# Reading a Charged Helical Patch: Worked Designs Against a Bacterial DsrE Family Protein

The target is a DsrE family protein from bacteria, and the binder is a 76-residue minibinder. The site poses a problem of mixed chemistry: acidic side chains, a lysine, small polar groups and very little grease lie close together. A binder must answer each charge with its opposite, satisfy the polar groups, and still find somewhere to bury an apolar side chain. All poses, contacts and rankings below are computed, and no experiment stands behind them.

Target sequence: MNKDTLVILWTSGDIEVAENMVFMYTLNGKKRGWWENINFIIWGPSSKLLSDTPELQEKIKEFIREGIKVEACKACADNYGVADNLESLGVEVKYMGQPLTDYIKDGYSVLSL

Starting binder sequence: SLSYEDLERYLEEVAREHGVSPETVEAIRRIIRRKREEGVPAREAIAQIVENLGRGQRGSEAFRAARLIAERAALQ

Modelled complex:
């Protein structure tokens, strides 16, 4: 499972990075079958960017419909005051330190953006 | 006084009466459960949800449903 799964760690708050790389690669990677599974992690300024940007919010809902696992760091979401907003999109908000560590130690491919 | 059981009941009533999608019902239920786990009193919880969703998602089904739940809670 871990070699067929990509973990995307989305941290950047730059809308151009989100639109022109992060979301584009994630959707194509899943829909074209490049990755059987994608675990998408929202951590850092990306949490605020997502909460502020309706177009990205619609794409997150699409990620979930496509079977992409979408999680967010609770500590960051609380710091930005956006935990309820992210949960309302279907994002699982939880402490992500241990899950990310487990992904890395279990040999998952991790792409930090 | 308002209970979390009341909030769950109002959520189900609002969903039936206003045709709230299953995805939105589940999302709101998860938020309510988290507020309960954090020890927030039920009346404060629904007020927080409405305020927070209103900042970023005023046009959303989730915001509208939360407001309807809050209206029912205010009548109690």
């Amino acid at each position: 499972m871990n070699k067929d799964t990509l973990v995307i760690l989305w941290t950047s708050g730059d809308i151009e990075v989100a639109e022109n790389m992060v979301f584009m690669y994630t959707l194509n990677g899943k829909k074209r079958g490049w990755w059987e599974n994608i675990n998408f992690i929202i951590w850092g300024p990306s949490s605020k960017l997502l909460s502020d940007t309706p177009e990205l919010q619609e794409k997150i809902k699409e990620f979930i419909r496509e079977g992409i696992k979408v999680e967010a760091c609770k500590a960051c979401a609380d710091n930005y005051g956006v935990a309820d907003n992210l949960e309302s999109l279907g994002v699982e908000v939880k402490y992500m330190g241990q899950p990310l560590t487990d992904y890395i130690k279990d040999g998952y491919s991790v792409l930090s953006l | 006084s308002l209970s979390y059981e009341d909030l769950e009941r109002y959520l189900e009533e609002v969903a039936r009466e206003h045709g709230v999608s299953p995805e939105t019902v589940e999302a709101i239920r998860r938020i309510i459960r988290r507020k309960r786990e954090e020890g927030v009193p039920a009346r404060e919880a629904i007020a927080q949800i409405v305020e927070n969703l209103g900042r970023g998602q005023r046009g959303s089904e989730a915001f509208r449903a939360a407001r309807l739940i809050a209206e029912r809670a205010a009548l109690q």

On the target, the patch includes Lys74, Asp84, Asn85, Glu87, Ser88 and Leu89 in helices, with Gly81 and Gly90 in loops. The starting design has no reliable predicted pose, so it is the first working design but offers no contacts to reason from.

## Helices 2 and 3 of the binder

Problem. Lys35Leu/Glu38Arg/Ile49Met/Leu53Met alters two charged residues on helix 2 and two apolar ones on helix 3. How does the design fare?

Solution. It underperforms the working design in silico, which therefore stays. Neither version has a trustworthy pose, so no contact explains the drop. Losing one charge and reversing another may matter, but the four mutations cannot be separated.

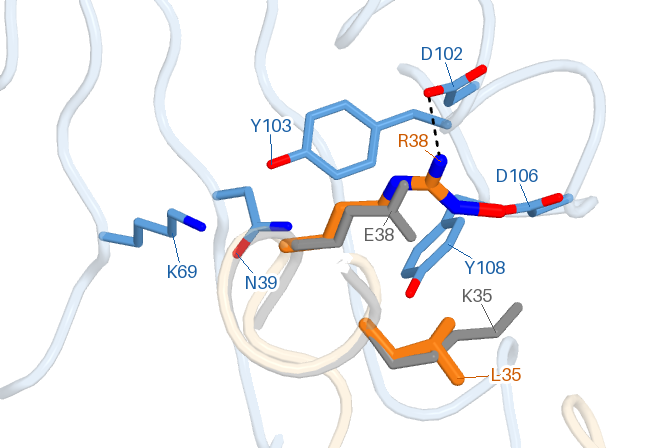
Lys35Leu and Glu38Arg, old side chains gray and new ones orange, with the target's Asn39, Lys69, Asp102, Tyr103, Asp106 and Tyr108 in blue. Each close-up shows one of several predicted models, with close polar atoms joined by dashes; the description keeps to bonds found in a majority of the models.

Problem. Ile31Ala/Lys35Ile/Gln48Leu/Gln57Leu trims one apolar side chain and makes three polar positions greasy, one of them in the loop after helix 3. Is this an improvement?

Solution. The design ranks lower, and nothing is carried forward. The pose remains uncertain before and after. One possible reason is that a site this polar gives little reward for extra apolar surface.

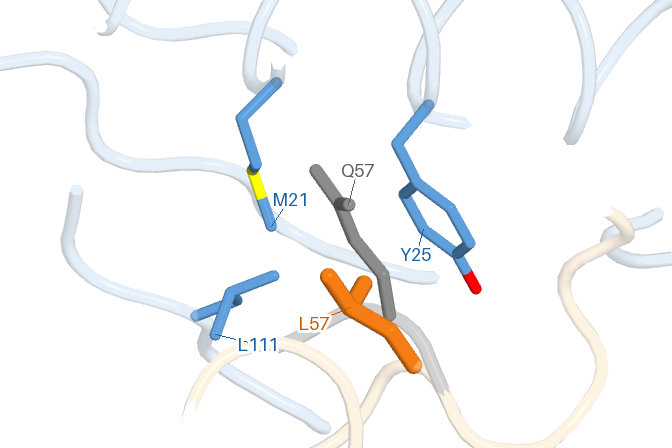
Gln57Leu, with the target's Met21, Tyr25 and Leu111 drawn.

Problem. Arg30Lys/Arg34Asp/Asn52Lys/Leu53Phe keeps the charge at 30, reverses it at 34, adds one at 52 and enlarges the side chain at 53. What follows?

Solution. This design is predicted to bind more weakly than the working design, which is kept. With no dependable pose on either side, the contacts are silent. Placing a negative charge at 34 could be unhelpful near an acidic patch, though three other changes came with it.

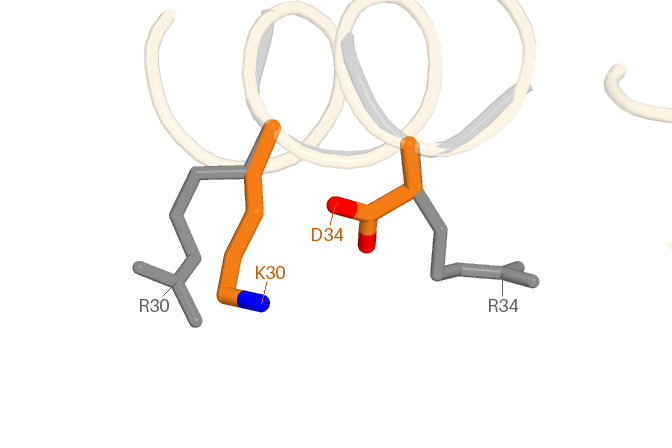
Arg34Asp and Arg30Lys, with no target residue close enough to be drawn.

Problem. Ile31Phe/Arg34Lys/Glu38Asn/Asn52Ser brings in an aromatic ring, preserves the charge at 34, removes the one at 38 and shortens the side chain at 52. Does the gentler exchange at 34 help?

Solution. The set is computed to be unfavorable, and the working design is unchanged. Still no firm pose emerges, so the result cannot be assigned to any one of the four positions.

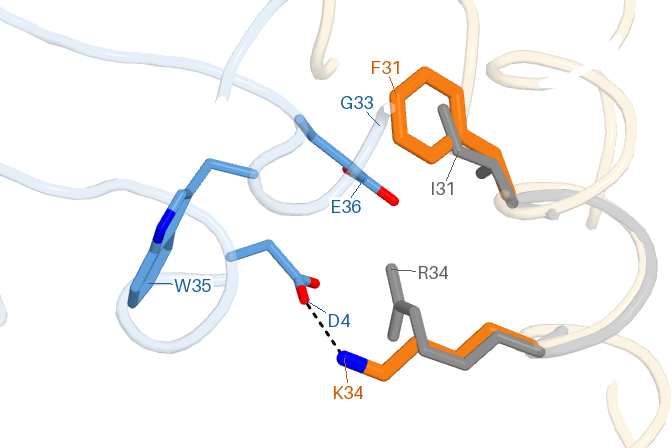
Ile31Phe and Arg34Lys, with the target's Asp4, Gly33, Trp35 and Glu36 drawn.

## The arginines of helix 2

Problem. Arg30Gln, alone, swaps a long charged side chain for a shorter neutral one that is still polar. Does the charge matter here?

Solution. The design ranks level with the working design, which is retained. No confident contacts exist to interpret, but a full positive charge at 30 does not seem essential.

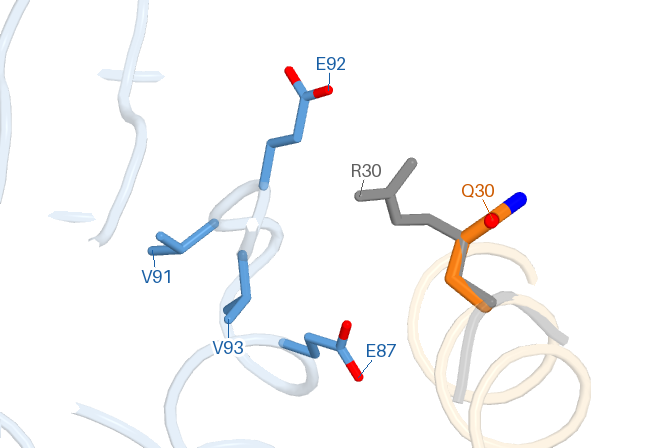
Arg30Gln, with the target's Glu87, Val91, Glu92 and Val93 drawn.

Problem. Arg34Tyr, also alone, replaces positive charge with a neutral aromatic ring. Can a ring stand in for arginine?

Solution. Predicted binding is weaker, and Arg34 stays. The pose is unsettled in both versions; loss of the positive charge is a reasonable suspect.

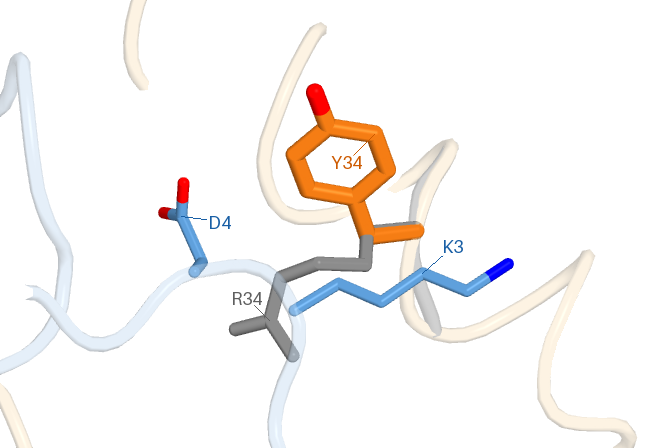
Arg34Tyr, with the target's Lys3 and Asp4 drawn.

Problem. Arg34His tries a smaller ring that is only partly charged near neutral pH. Is that enough?

Solution. It too underperforms in silico, leaving the working design as it was. Again there are no reliable contacts to compare, but the result fits the idea that position 34 needs a full, long-reaching positive charge.

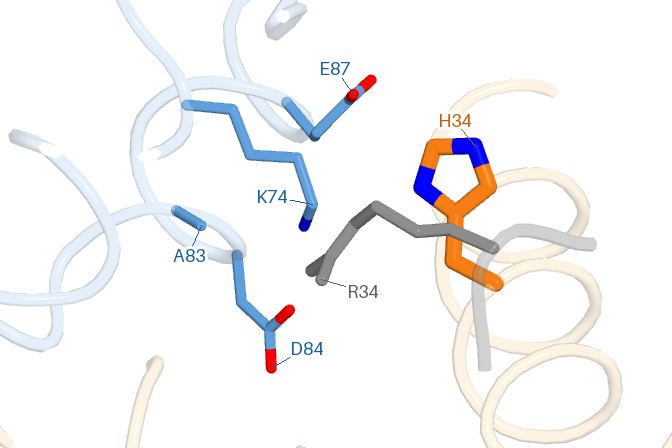
Arg34His, with the target's Lys74, Ala83, Asp84 and Glu87 drawn.

Problem. Arg30Tyr returns to position 30, where glutamine has already been tried, and installs an aromatic ring. Is this position equally relaxed about tyrosine?

Solution. No: the design ranks lower and is set aside. Without a confident pose the cause stays open, though the bulk of the ring, which glutamine lacks, may be the difficulty.

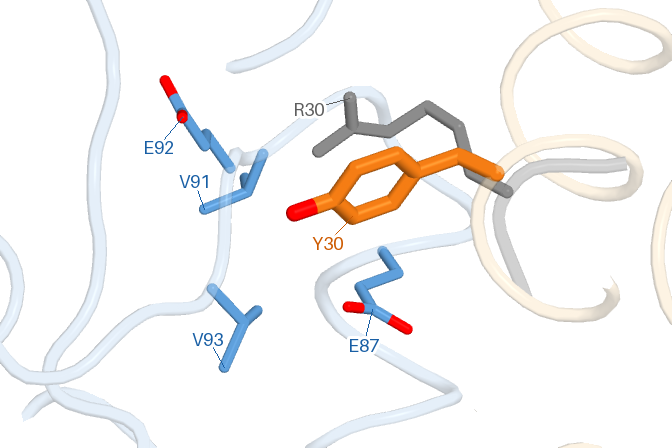
Arg30Tyr, with the target's Glu87, Val91, Glu92 and Val93 drawn.

## The middle of the two helices

Problem. Glu51Arg, on helix 3, turns a negative side chain into a positive one. What does the reversal do?

Solution. It outperforms its parent in silico and becomes the working design. Arg51 itself makes no lasting contact with the target, so the contacts do not account for the gain. A more positive binder may simply suit an acidic patch better.

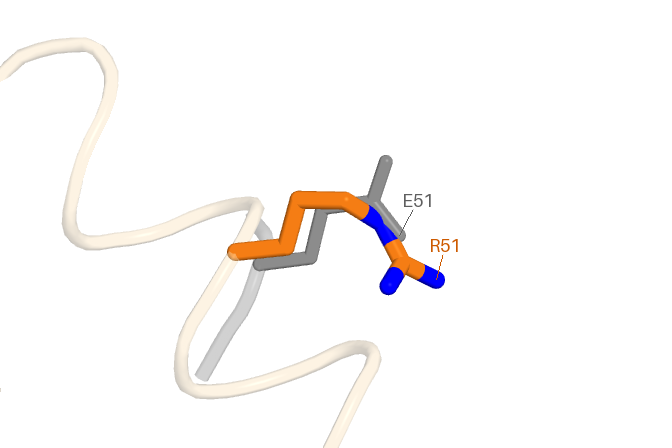
Glu51Arg, with no target residue close enough to be drawn.

Problem. Arg30Gln/Ile31Phe/Lys35Glu/Ile49Ala is now made on the Arg51 design. It combines a loss of charge, a larger apolar side chain, a charge reversal and a truncation. What is the result?

Solution. The design ranks far lower, and the Arg51 design stands. In that design, Ile31 rests against the target's Asp84, Glu87 and Ser88, and Lys35 forms a salt bridge with Asp84; Arg30 and Ile49 only graze the target. The mutated version loses its confident pose. Glu35 would set like charge against Asp84, a plausible contributor, but the blame is shared among four mutations.

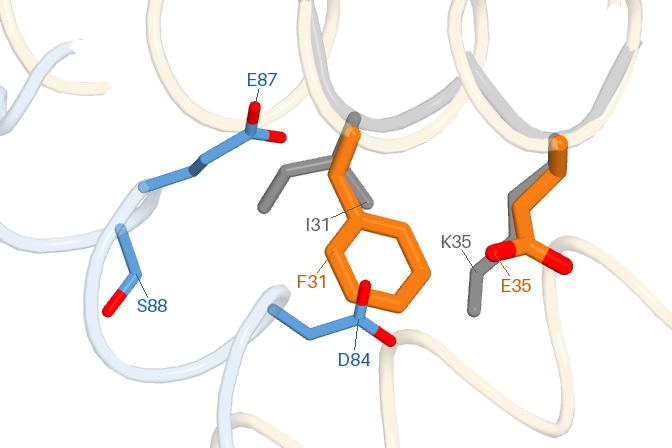
Ile31Phe and Lys35Glu, with the target's Asp84, Glu87 and Ser88 drawn.

Problem. Ile32Leu, on helix 2, exchanges one apolar side chain for another of the same size. Can so small a change register?

Solution. It is predicted to bind much more tightly, and it joins Arg51 in the working design. Neither Ile32 nor Leu32 holds a lasting contact with the target, so the interface does not explain this large gain.

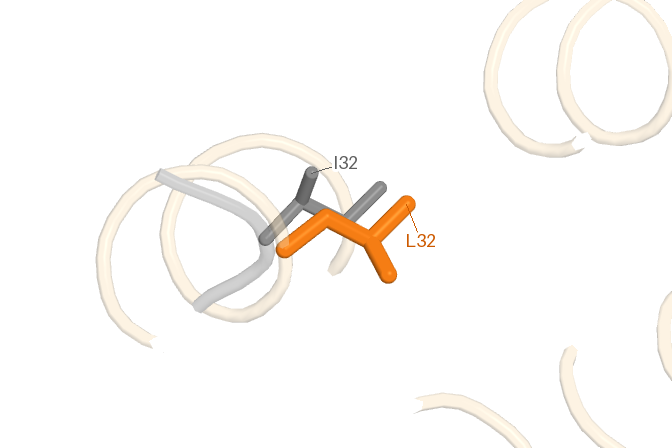
Ile32Leu, with no target residue close enough to be drawn.

## The start of helix 2 and the face of helix 3

Problem. Ala27Phe puts a large aromatic ring where helix 2 has a very small side chain. Is there room?

Solution. The mutation is computed to be strongly unfavorable, and Ala27 remains. Ala27 sits against the target's Ser88; with Phe27 the confident pose disappears. The ring is probably too large for this close approach.

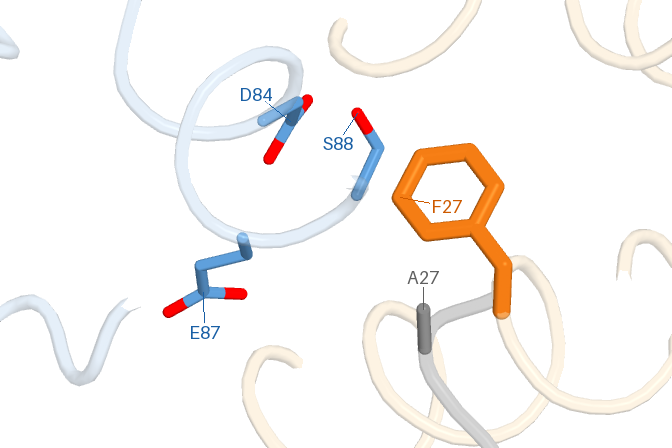
Ala27Phe, with the target's Asp84, Glu87 and Ser88 drawn.

Problem. Gln48Glu, on helix 3, keeps nearly the same size but adds a negative charge. Does the site notice?

Solution. Very much so: the design falls far below the working design, which is kept. Both Gln48 and Glu48 lie at the edge of contact with the target's Asp84, so the contact list hardly changes. What changes is charge, and repulsion between two acids is the likely reason.

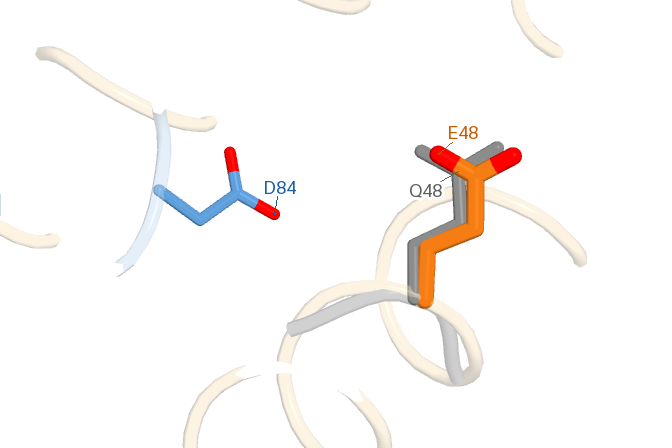
Gln48Glu, with the target's Asp84 drawn.

Problem. His18Asp/Ile28Met/Arg30Gln/Glu37Asp changes one residue on helix 1 and three on helix 2. How does the group perform?

Solution. It ranks higher, and all four mutations enter the working design. The only new contact is a light one, between Gln30 and the target's Glu87; the other three positions have no steady contact before or after. The contacts therefore explain little, and the credit belongs to the group.

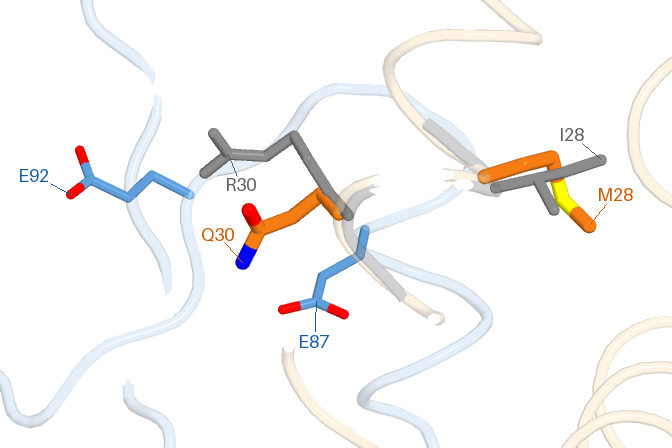
Arg30Gln and Ile28Met, with the target's Glu87 and Glu92 drawn.

Problem. Ala27Arg revisits position 27 with a long, positively charged side chain. Does charge succeed where a ring was tried?

Solution. It does not; predicted binding is far weaker, and Ala27 is kept. The contact with the target's Ser88 is lost along with the confident pose. Since Phe27 and Arg27 differ in charge but are both large, size is the likelier obstacle.

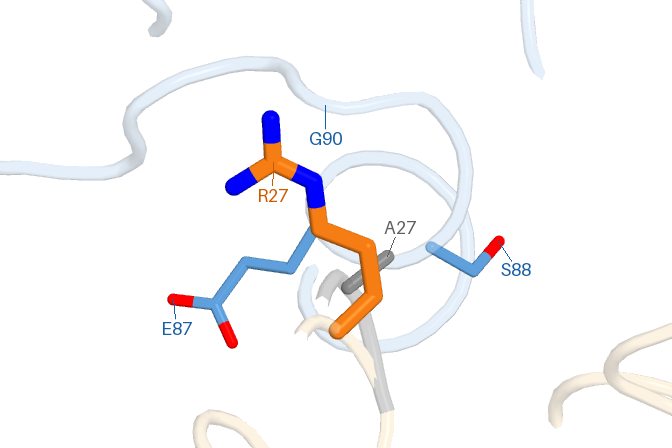
Ala27Arg, with the target's Glu87, Ser88 and Gly90 drawn.

## The helices and the loop after helix 3

Problem. Ile31Met/Gln48Arg/Asn52Lys/Gly56Met lengthens four side chains across helix 2, helix 3 and the following loop. Does longer reach help?

Solution. The design ranks far lower, and the working design holds. There, Ile31 rests against Asp84, Glu87 and Ser88 of the target. Asn52 touches and hydrogen-bonds Asp84, while its backbone hydrogen-bonds Asn85. Gln48 and Gly56 make only slight contacts. No confident pose survives the mutations; added bulk may be hard to fit, but no single position can be blamed.

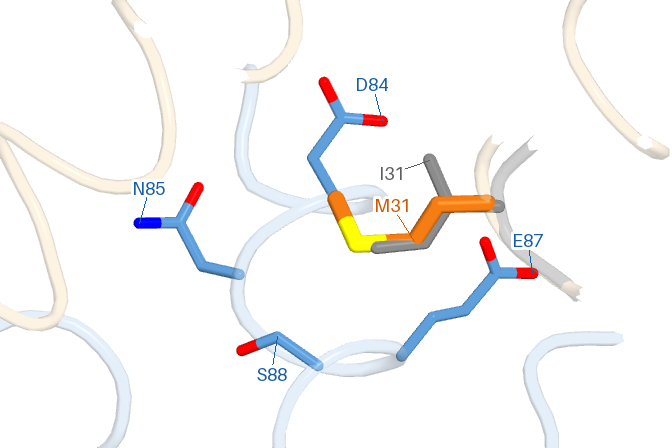
Ile31Met, with the target's Asp84, Asn85, Glu87 and Ser88 drawn.

Problem. Ile31Tyr/Asn52Tyr/Leu53His/Gln57Phe introduces four rings along the same face. Can aromatic side chains take over?

Solution. They underperform by a wide margin in silico, and none is carried forward. Besides the contacts of Ile31 and Asn52, the working design has Leu53 against the target's Asn85 and Ser88, and the binder's Gln57 touching the target's own Gln57 and Asn85 while hydrogen-bonding Asn85 and Ser88. The confident pose vanishes with the rings. They probably cannot replace this mix of snug apolar and polar contacts, although the mutations were tested only together.

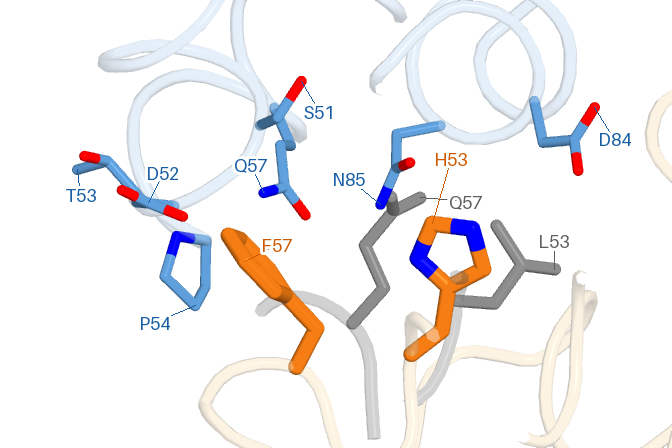
Gln57Phe and Leu53His, with the target's Ser51, Asp52, Thr53, Pro54, Gln57, Asp84 and Asn85 drawn.

The best design overall is thus the one carrying Glu51Arg, Ile32Leu and the group His18Asp/Ile28Met/Arg30Gln/Glu37Asp. It ranks far above the start, with a confident predicted interface.

Final binder sequence: SLSYEDLERYLEEVAREDGVSPETVEAMRQILRRKRDEGVPAREAIAQIVRNLGRGQRGSEAFRAARLIAERAALQ

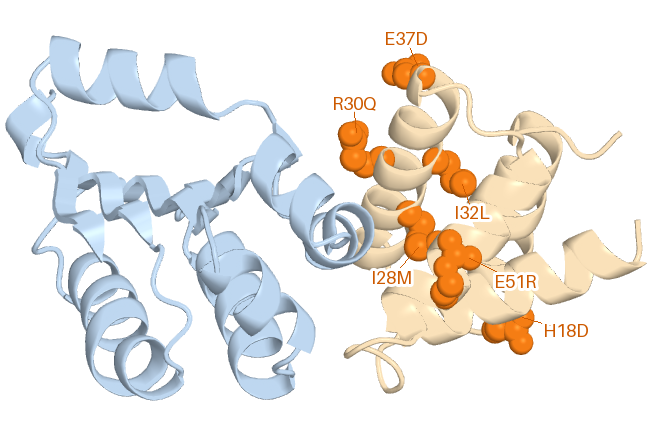
The whole final complex, target pale blue and binder pale orange, with the side chains that differ from the start as orange spheres.

## What this target wants from a binder

The predictions favor positive charge facing the target's acidic pair. In the final model, Arg34 forms salt bridges with Asp84 and Glu87, despite lying near Lys74, and Lys35 forms one with Asp84. Tyrosine and histidine at 34 each rank lower alone; every replacement at 35 also loses, but only in company. Glu38 answers Lys74 with the opposite charge, and its replacements were likewise tested only in groups.

Between the charges, the predictions favor a compact fit. Position 27 should stay small, since phenylalanine and arginine each fail badly alone. Ile31 and Leu53 supply modest apolar contact, and no substitute tried there belongs to a higher-ranking design, though none was isolated.

Polar partners complete the site: Asn52 for Asp84 and Asn85, and Gln57 for Asn85 and Ser88. The side chain of Arg55 hydrogen-bonds the backbone of the target's Gly81, a contact never tested by mutation. Position 48 should avoid a negative charge beside Asp84. Position 30 tolerates glutamine but not tyrosine.

Finally, the gains at 51 and 32 arise without lasting target contact, so residues outside the interface deserve attention too, even when the model cannot say why.